Changing a nanobody against a LAGLIDADG homing endonuclease

The target, a LAGLIDADG homing endonuclease domain-containing protein from a marine sediment metagenome: MCLEAYAAGIMDGDGSIQIQELHDRRTPVTKTRYRFIIYLAGCERAPIDLLCDQWGGGICETQTLTGRSYFKWWVMGDKATRFLEDILPYLVGKTDQALLALEFQHKDRDATDDKAMRARMRTLATRGKNSVTA

The starting nanobody: QVQLQESGGGSVQPGGSLTLSCAASGYIDDNSEMGWFRQAPGKENEGVAAILLISNLATYADSVKGRFTISRDNAKDTVYLRMNSLKPEDTAIYYCASRQEDPGRGERETYWGQGTQVTVSS

Structure prediction before any mutation:
């Protein structure tokens, strides 16, 4: 089994490629900064364990508001970049989001560029999800 | 701070349908969760349905599985609860909830709406 192709399939269905807006309140002046992160959530541990074993990141078990257990996997930084580079050839639905995230990680940026990239990422994510109607 | 506003409650006969909506004001991160609780007179709060905004994974209480569907508007911070095949036992005040993480503080907070009444009676 090609683990990269399997991971791409999971990401296309149940994953999220995000540029997060963070508000640092540790200082008297709130600073806004931006972070690339990959999230995956699922009811089954085994797929998440496979991703974490191969690409690292964090896992937690938690419960939904209805008390159902689920697992969250996340990866950031260089590990997230490596994850995207590995799975990119196999992505179908989230290829544009992955390319934008890699651009975010590899270029010199200022806060204006980061904000624009986050807005673009949200637009790409919304179009992908809204297109599944039939 | 997030404020939640429910709408869509009302009275319906058994077997009928209603759709509740919950609009959030303020910022909601995609790693957040939204859902619905209900409280019937003399009973404890029951988590009815929840959706993870990151993946649209939906979960339900056993008592409503197959009859209720939670969904979200991907362009807005709004979730819906479509309730079909309603029973008298579904009579309750329904509360929207959002569970938010504060990335700067490492805290998790739950925000509640004001509640909307759903009554199912003959």
């Amino acid at each position: 089994m090609c683990l990269e192709a399997y991971a791409a399939g999971i990401m296309d269905g149940d994953g999220s490629i995000q540029i997060q807006e963070l508000h640092d309140r540790r200082t008297p002046v709130t600073k806004t900064r931006y972070r690339f992160i990959i999230y995956l959530a699922g009811c089954e541990r085994a797929p998440i364990d496979l991703l974490c074993d191969q690409w690292g990141g964090g896992i937690c078990e938690t419960q939904t508001l209805t008390g159902r257990s689920y697992f969250k996997w996340w990866v950031m930084g260089d590990k997230a970049t490596r994850f995207l580079e590995d799975i990119l050839p196999y992505l179908v639905g989230k290829t544009d989001q992955a390319l934008l995230a890699l651009e975010f990680q590899h270029k010199d940026r200022d806060a204006t560029d980061d904000k624009a990239m986050r807005a673009r990422m949200r637009t790409l994510a919304t179009r992908g999800k809204n297109s599944v109607t039939a | 701070q997030v404020q939640l506003q429910e709408s869509g409650g009302g009275s319906v006969q058994p077997g009928g349908s209603l759709t509740l909506s919950c609009a959030a004001s303020g910022y909601i991160d995609d790693n957040s969760e939204m859902g619905w609780f209900r409280q019937a007179p003399g009973k404890e709060n029951e988590g009815v349905a929840a959706i993870l905004l990151i993946s649209n994974l939906a979960t339900y209480a056993d008592s409503v599985k197959g009859r209720f569907t939670i969904s979200r508007d991907n362009a807005k911070d709004t979730v819906y609860l479509r309730m079909n095949s309603l029973k008298p036992e579904d009579t309750a005040i329904y509360y929207c909830a959002s569970r938010q993480e504060d990335p700067g503080r490492g805290e998790r907070e739950t925000y509640w709406g004001q509640g909307t009444q759903v009554t199912v009676s003959s």

The site spans the target's strands around Y39, Y70 and K72, the loop holding L65 and T66, and helical residues such as D14 and K129. Both chains are numbered sequentially, without antibody numbering. All structures are models, and every effect on binding is computed from them rather than measured. Each candidate changes the parent, the best nanobody so far.

1. What does L57->F do in CDR2, where the leucine rests against target C43? Predicted affinity increases, and this candidate becomes the parent. The phenylalanine keeps C43 and also reaches target A41, G42 and Y70, so its broad ring probably covers surface that leucine leaves open.

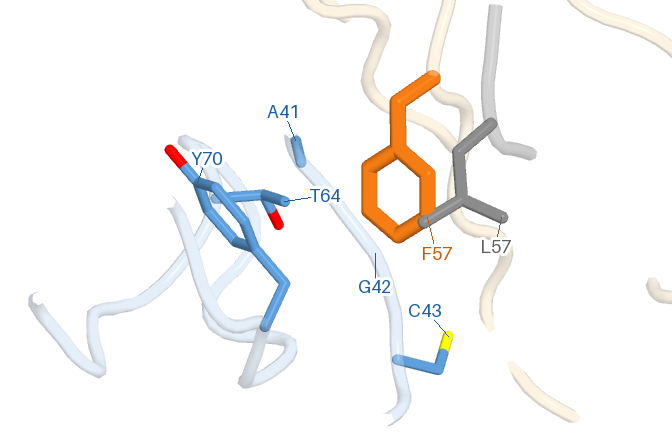
L57->F beside target A41, G42, C43 and Y70, with the old side chain gray, the new one orange and the target blue. Each close-up shows one of several predicted models, with close polar atoms joined by dashes; the discussion ignores those that don't recur across predictions.

2. How does N56->D + R99->K fare? N56 in CDR2 grazes target K129, while R99 in CDR3 hydrogen-bonds to the target's Q63 backbone and lies against L65. The pair is expected to reduce affinity and is dropped. D56 forms a salt bridge with K129 and K99 keeps the hydrogen bond, but the pose shifts and K99 loses L65. That lost packing may outweigh the new charge pair.

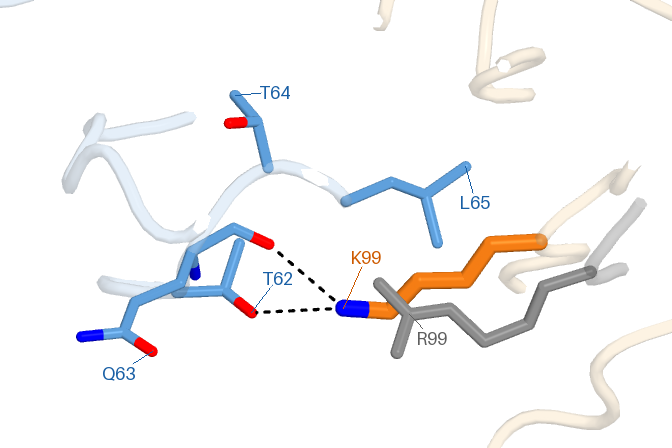
R99->K near target Q63 and L65.

3. What follows from A50->M, at a CDR2 alanine touching target T66? The change is predicted to be deleterious, so alanine stays. Methionine reaches both T64 and T66, but the nanobody's T59 loses its hydrogen bond and packing with T64. The longer side chain seems to crowd out a useful neighbor.

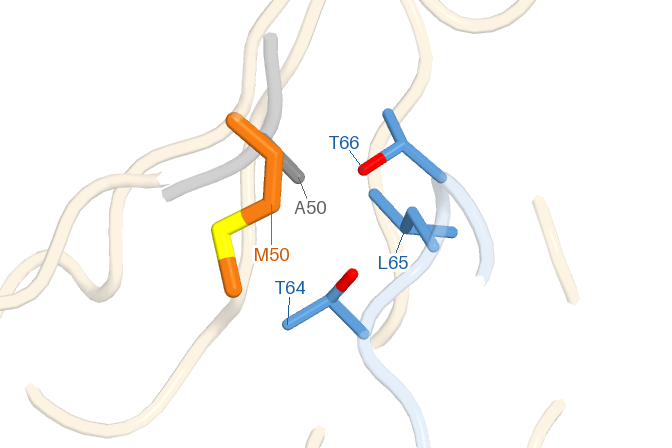
A50->M beside target T64, L65 and T66.

4. What about Y27->R in CDR1, where the tyrosine hydrogen-bonds to the target's E21 backbone and leans on H23? It is predicted to be neutral, and the parent stands. Arginine finds no lasting partner, which suggests that the tyrosine's contacts add little in this pose.

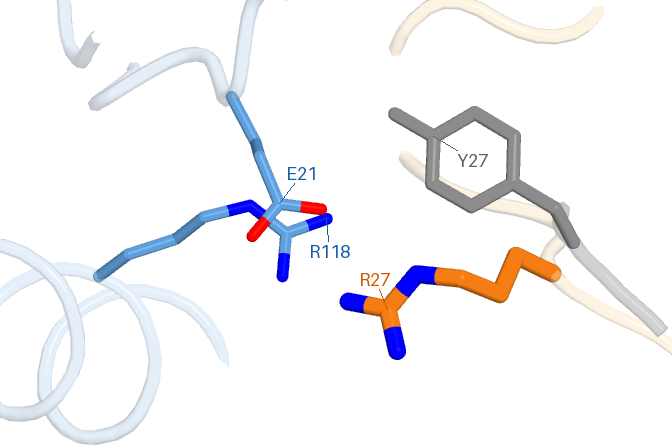
Y27->R near target E21 and R118, with the old nanobody laid onto the new pose.

5. What happens with P103->L + G104->P in CDR3? P103 only brushes target R35, and G104 has no stable contact. The pair is expected to enhance affinity and is carried forward. L103 settles against target Y39, C60, K72 and W74, and P104 against R35, I37, W74 and M76. The pose shifts, bringing the nanobody's Y27 to target R122 and its N31 to Y39 and K72. Covering this largely nonpolar face of the strands probably explains the gain, though neither change can be credited alone.

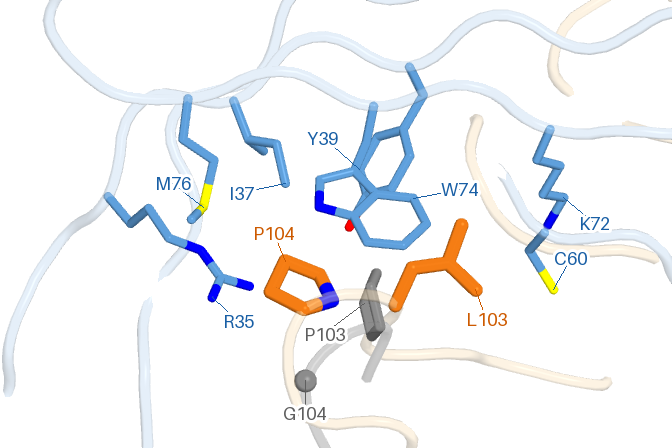
P103->L + G104->P against target R35, I37, Y39, C60, K72, W74 and M76.

6. How does the nanobody respond to L52->E + L103->F? L52 in CDR2 contacts target Y70, and L103 sits among Y39, C60, K72 and W74. Predicted affinity decreases, and both leucines stay. E52 hydrogen-bonds to Y39 and Y70, but the pose moves and F103 merely skims R35, Y39 and K72. The new polar bonds apparently cannot make up for the lost packing.

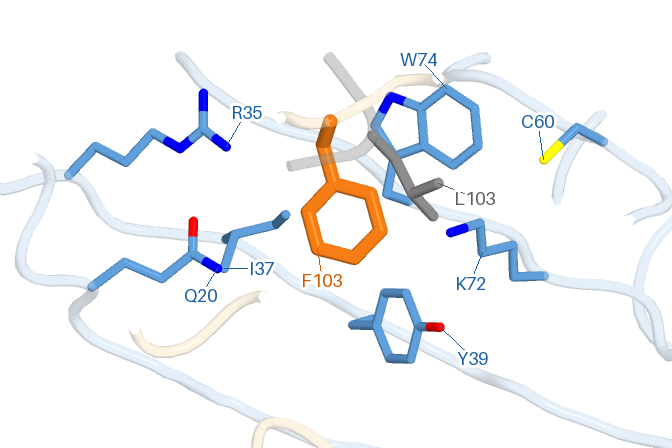
L103->F near target R35, Y39, K72 and W74.

7. What comes of Y27->L + D29->S in CDR1? Y27 lies against target R122, while D29 lightly touches Q18 and Q20. Together they are expected to reduce affinity and are set aside. Both new residues only graze R122, and the nanobody's N31 loses its hydrogen bonds to target K72. A looser hold by CDR1 may be the cause.

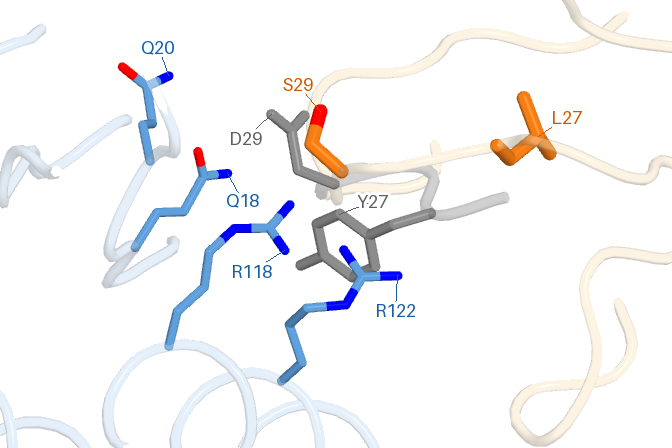
Y27->L + D29->S near target Q18, Q20, R118 and R122.

8. What does E107->R do at a CDR3 position with no steady partner in this parent? Predicted affinity is essentially unchanged, and glutamate is retained. Arginine also stays unengaged, which is probably why reversing the charge matters so little.

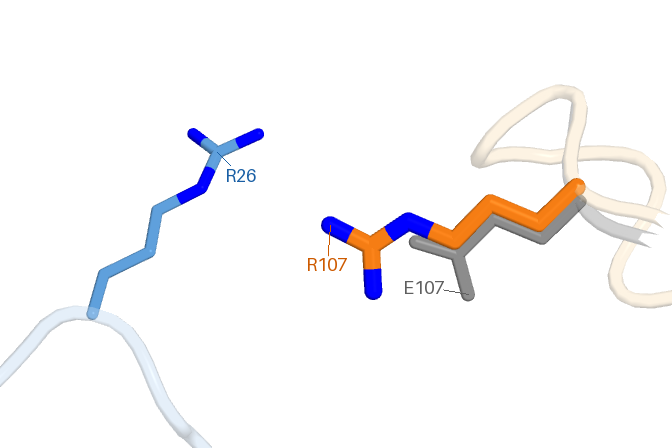
E107->R near target R26.

9. How does D29->Y + M34->L turn out? These CDR1 residues make only slight contact, D29 with target Q18 and Q20, and M34 with L65. Predicted affinity decreases sharply, and the parent is kept. Y29 finds no stable partner, and L34 still just brushes L65. Elsewhere, the nanobody's Y27 trades target R122 for H23, and N31 loses a hydrogen bond to K72. These contacts do not readily explain so large a drop.

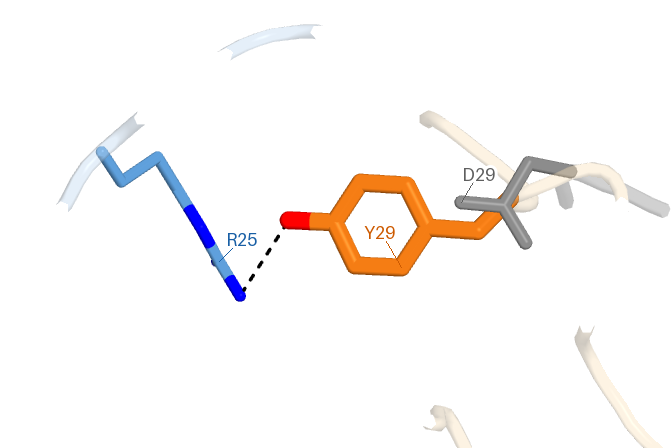
D29->Y near target R25, with the old nanobody laid onto the new pose.

10. What is the effect of A50->P + T59->F in CDR2? A50 now touches target L65, while T59 hydrogen-bonds to T64 and T66 and rests against R68. The pair is predicted to be strongly deleterious and is discarded. No reliable pose emerges, so the new contacts are unknown. Proline may distort the nanobody's strand, and phenylalanine lacks the hydroxyl that suits the target's threonines.

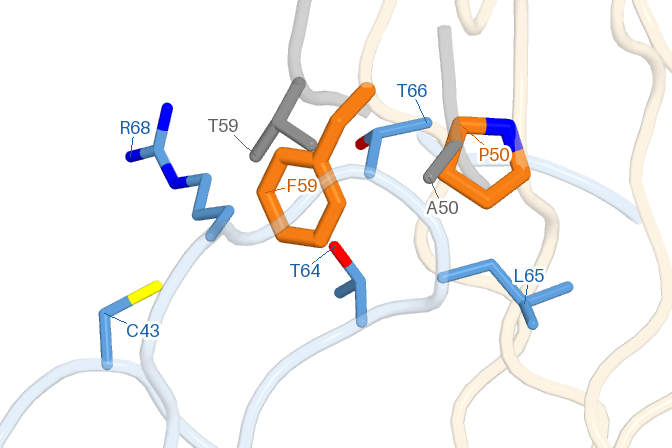
A50->P + T59->F near target T64, L65, T66 and R68.

11. What results from N31->Y + D102->L? N31 in CDR1 touches target Y39 and hydrogen-bonds to K72, and D102 in CDR3 forms a salt bridge with R35. This candidate is expected to reduce affinity greatly and goes no further. Y31 lies against Q18 and Q20 instead, and L102 has no lasting contact. Removing the polar partners of both K72 and R35 is the likely cost, though the share of each is unknown.

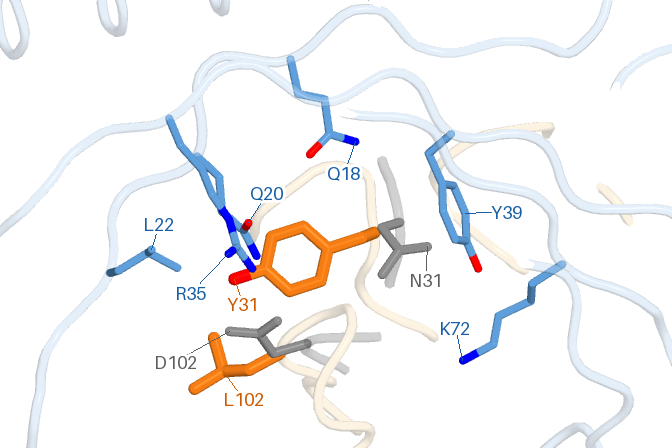
N31->Y + D102->L near target Q18, Q20, R35, Y39 and K72.

12. Where does Y27->D + P104->W lead? Y27 contacts target R122, and P104 nestles among R35, I37, W74 and M76. The combination is predicted to be deleterious, leaving the parent in place. D27 makes no steady contact, and W104 keeps R35 and M76 but loses I37 and W74. Tryptophan may be too bulky to sit where proline does, although D27 could also contribute.

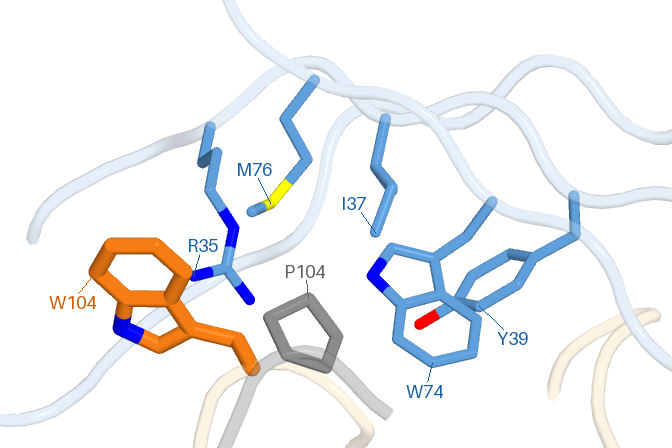
P104->W beside target R35, I37, W74 and M76.

13. What does S55->N do in CDR2, where the serine sits against target D14? It is predicted to be beneficial and joins the parent. Asparagine keeps the contact and adds a hydrogen bond to D14, plausibly because its amide reaches farther than serine's hydroxyl.

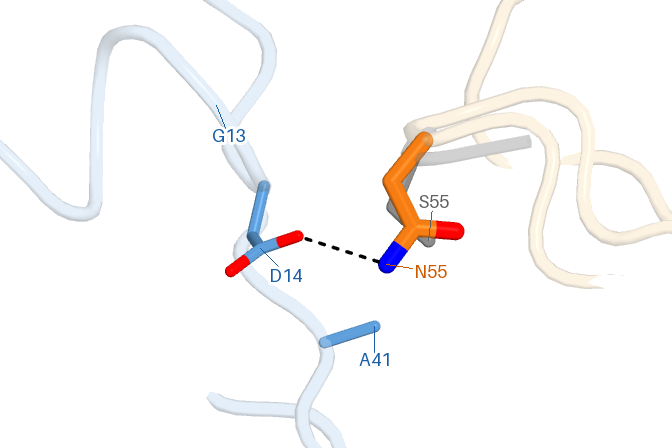
S55->N beside target G13, D14 and A41.

14. How does Y27->Q + A97->V compare? Y27 leans on target R122, and A97 in CDR3 only grazes L65. Predicted affinity holds about level, so neither change is adopted. Q27 hydrogen-bonds to target R118 and V97 makes fuller contact with L65, perhaps just offsetting the loss of the tyrosine's packing.

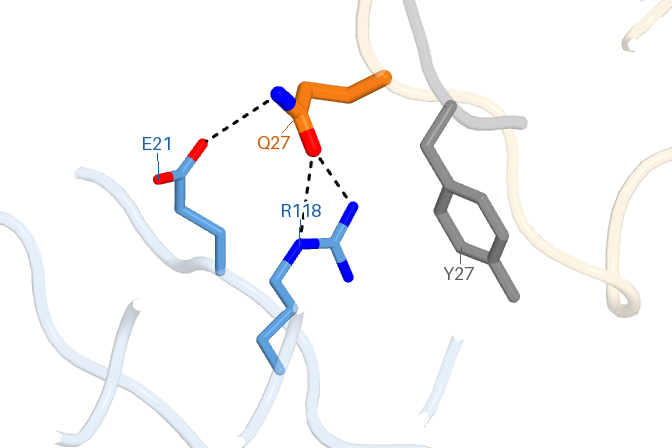
Y27->Q near target E21 and R118, with the old nanobody laid onto the new pose.

15. What happens with Y27->R + L103->Y? Y27 rests against target R122, and L103 against Y39, C60, K72 and W74. Predicted affinity decreases, and the pair is not kept. Y103 retains the leucine's partners and adds a backbone hydrogen bond to R35, but the neighboring P104 loses target I37. R27, neutral in the earlier pose, now sits near the positive R118 and R122. Repulsion, crowding by the ring, or both may be responsible.

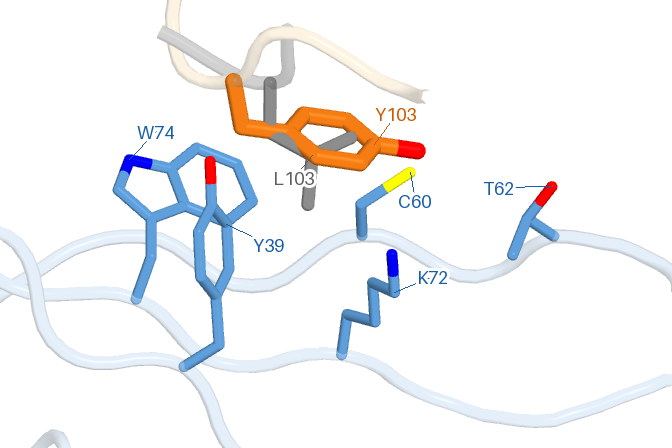
L103->Y against target Y39, C60, K72 and W74.

The best design overall is candidate 13, carrying S55->N + L57->F + P103->L + G104->P. Its modelled interface is confident, and its predicted affinity is far higher than the start's.

Its sequence: QVQLQESGGGSVQPGGSLTLSCAASGYIDDNSEMGWFRQAPGKENEGVAAILLINNFATYADSVKGRFTISRDNAKDTVYLRMNSLKPEDTAIYYCASRQEDLPRGERETYWGQGTQVTVSS

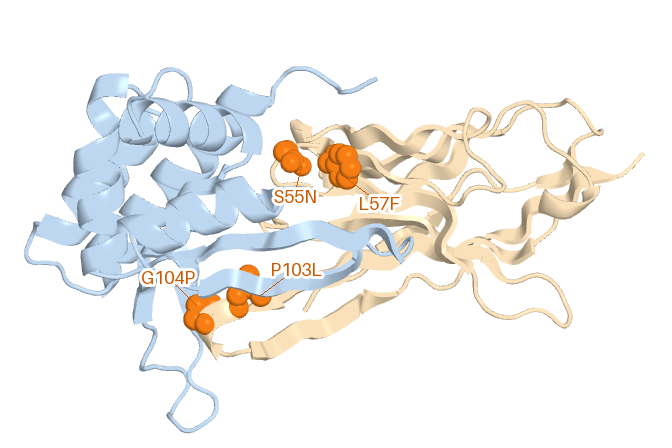
The final complex, with the target pale blue, the nanobody pale orange and the changed side chains as orange spheres.

What does this target want from a binder? The predictions favor compact nonpolar residues, L103 and P104, over the target's strands around I37, Y39, W74 and M76. In CDR2 they favor an aromatic ring at 57 by target C43, an amide at 55 for D14, and a small residue at 50 that leaves T59 free to bond with T64 and T66. They also support keeping N31 and D102 as polar partners for target K72 and R35, and R99 against Q63 and L65, though this evidence comes from paired changes.

Candidates with large rings at 29, 31, 59, 103 or 104 are all predicted to bind more weakly, each alongside another change. Positive charge near target R118 and R122 also looks best avoided. Position 107 tolerates charge reversal, and an added hydrogen bond or salt bridge does not appear to help when packing is lost with it.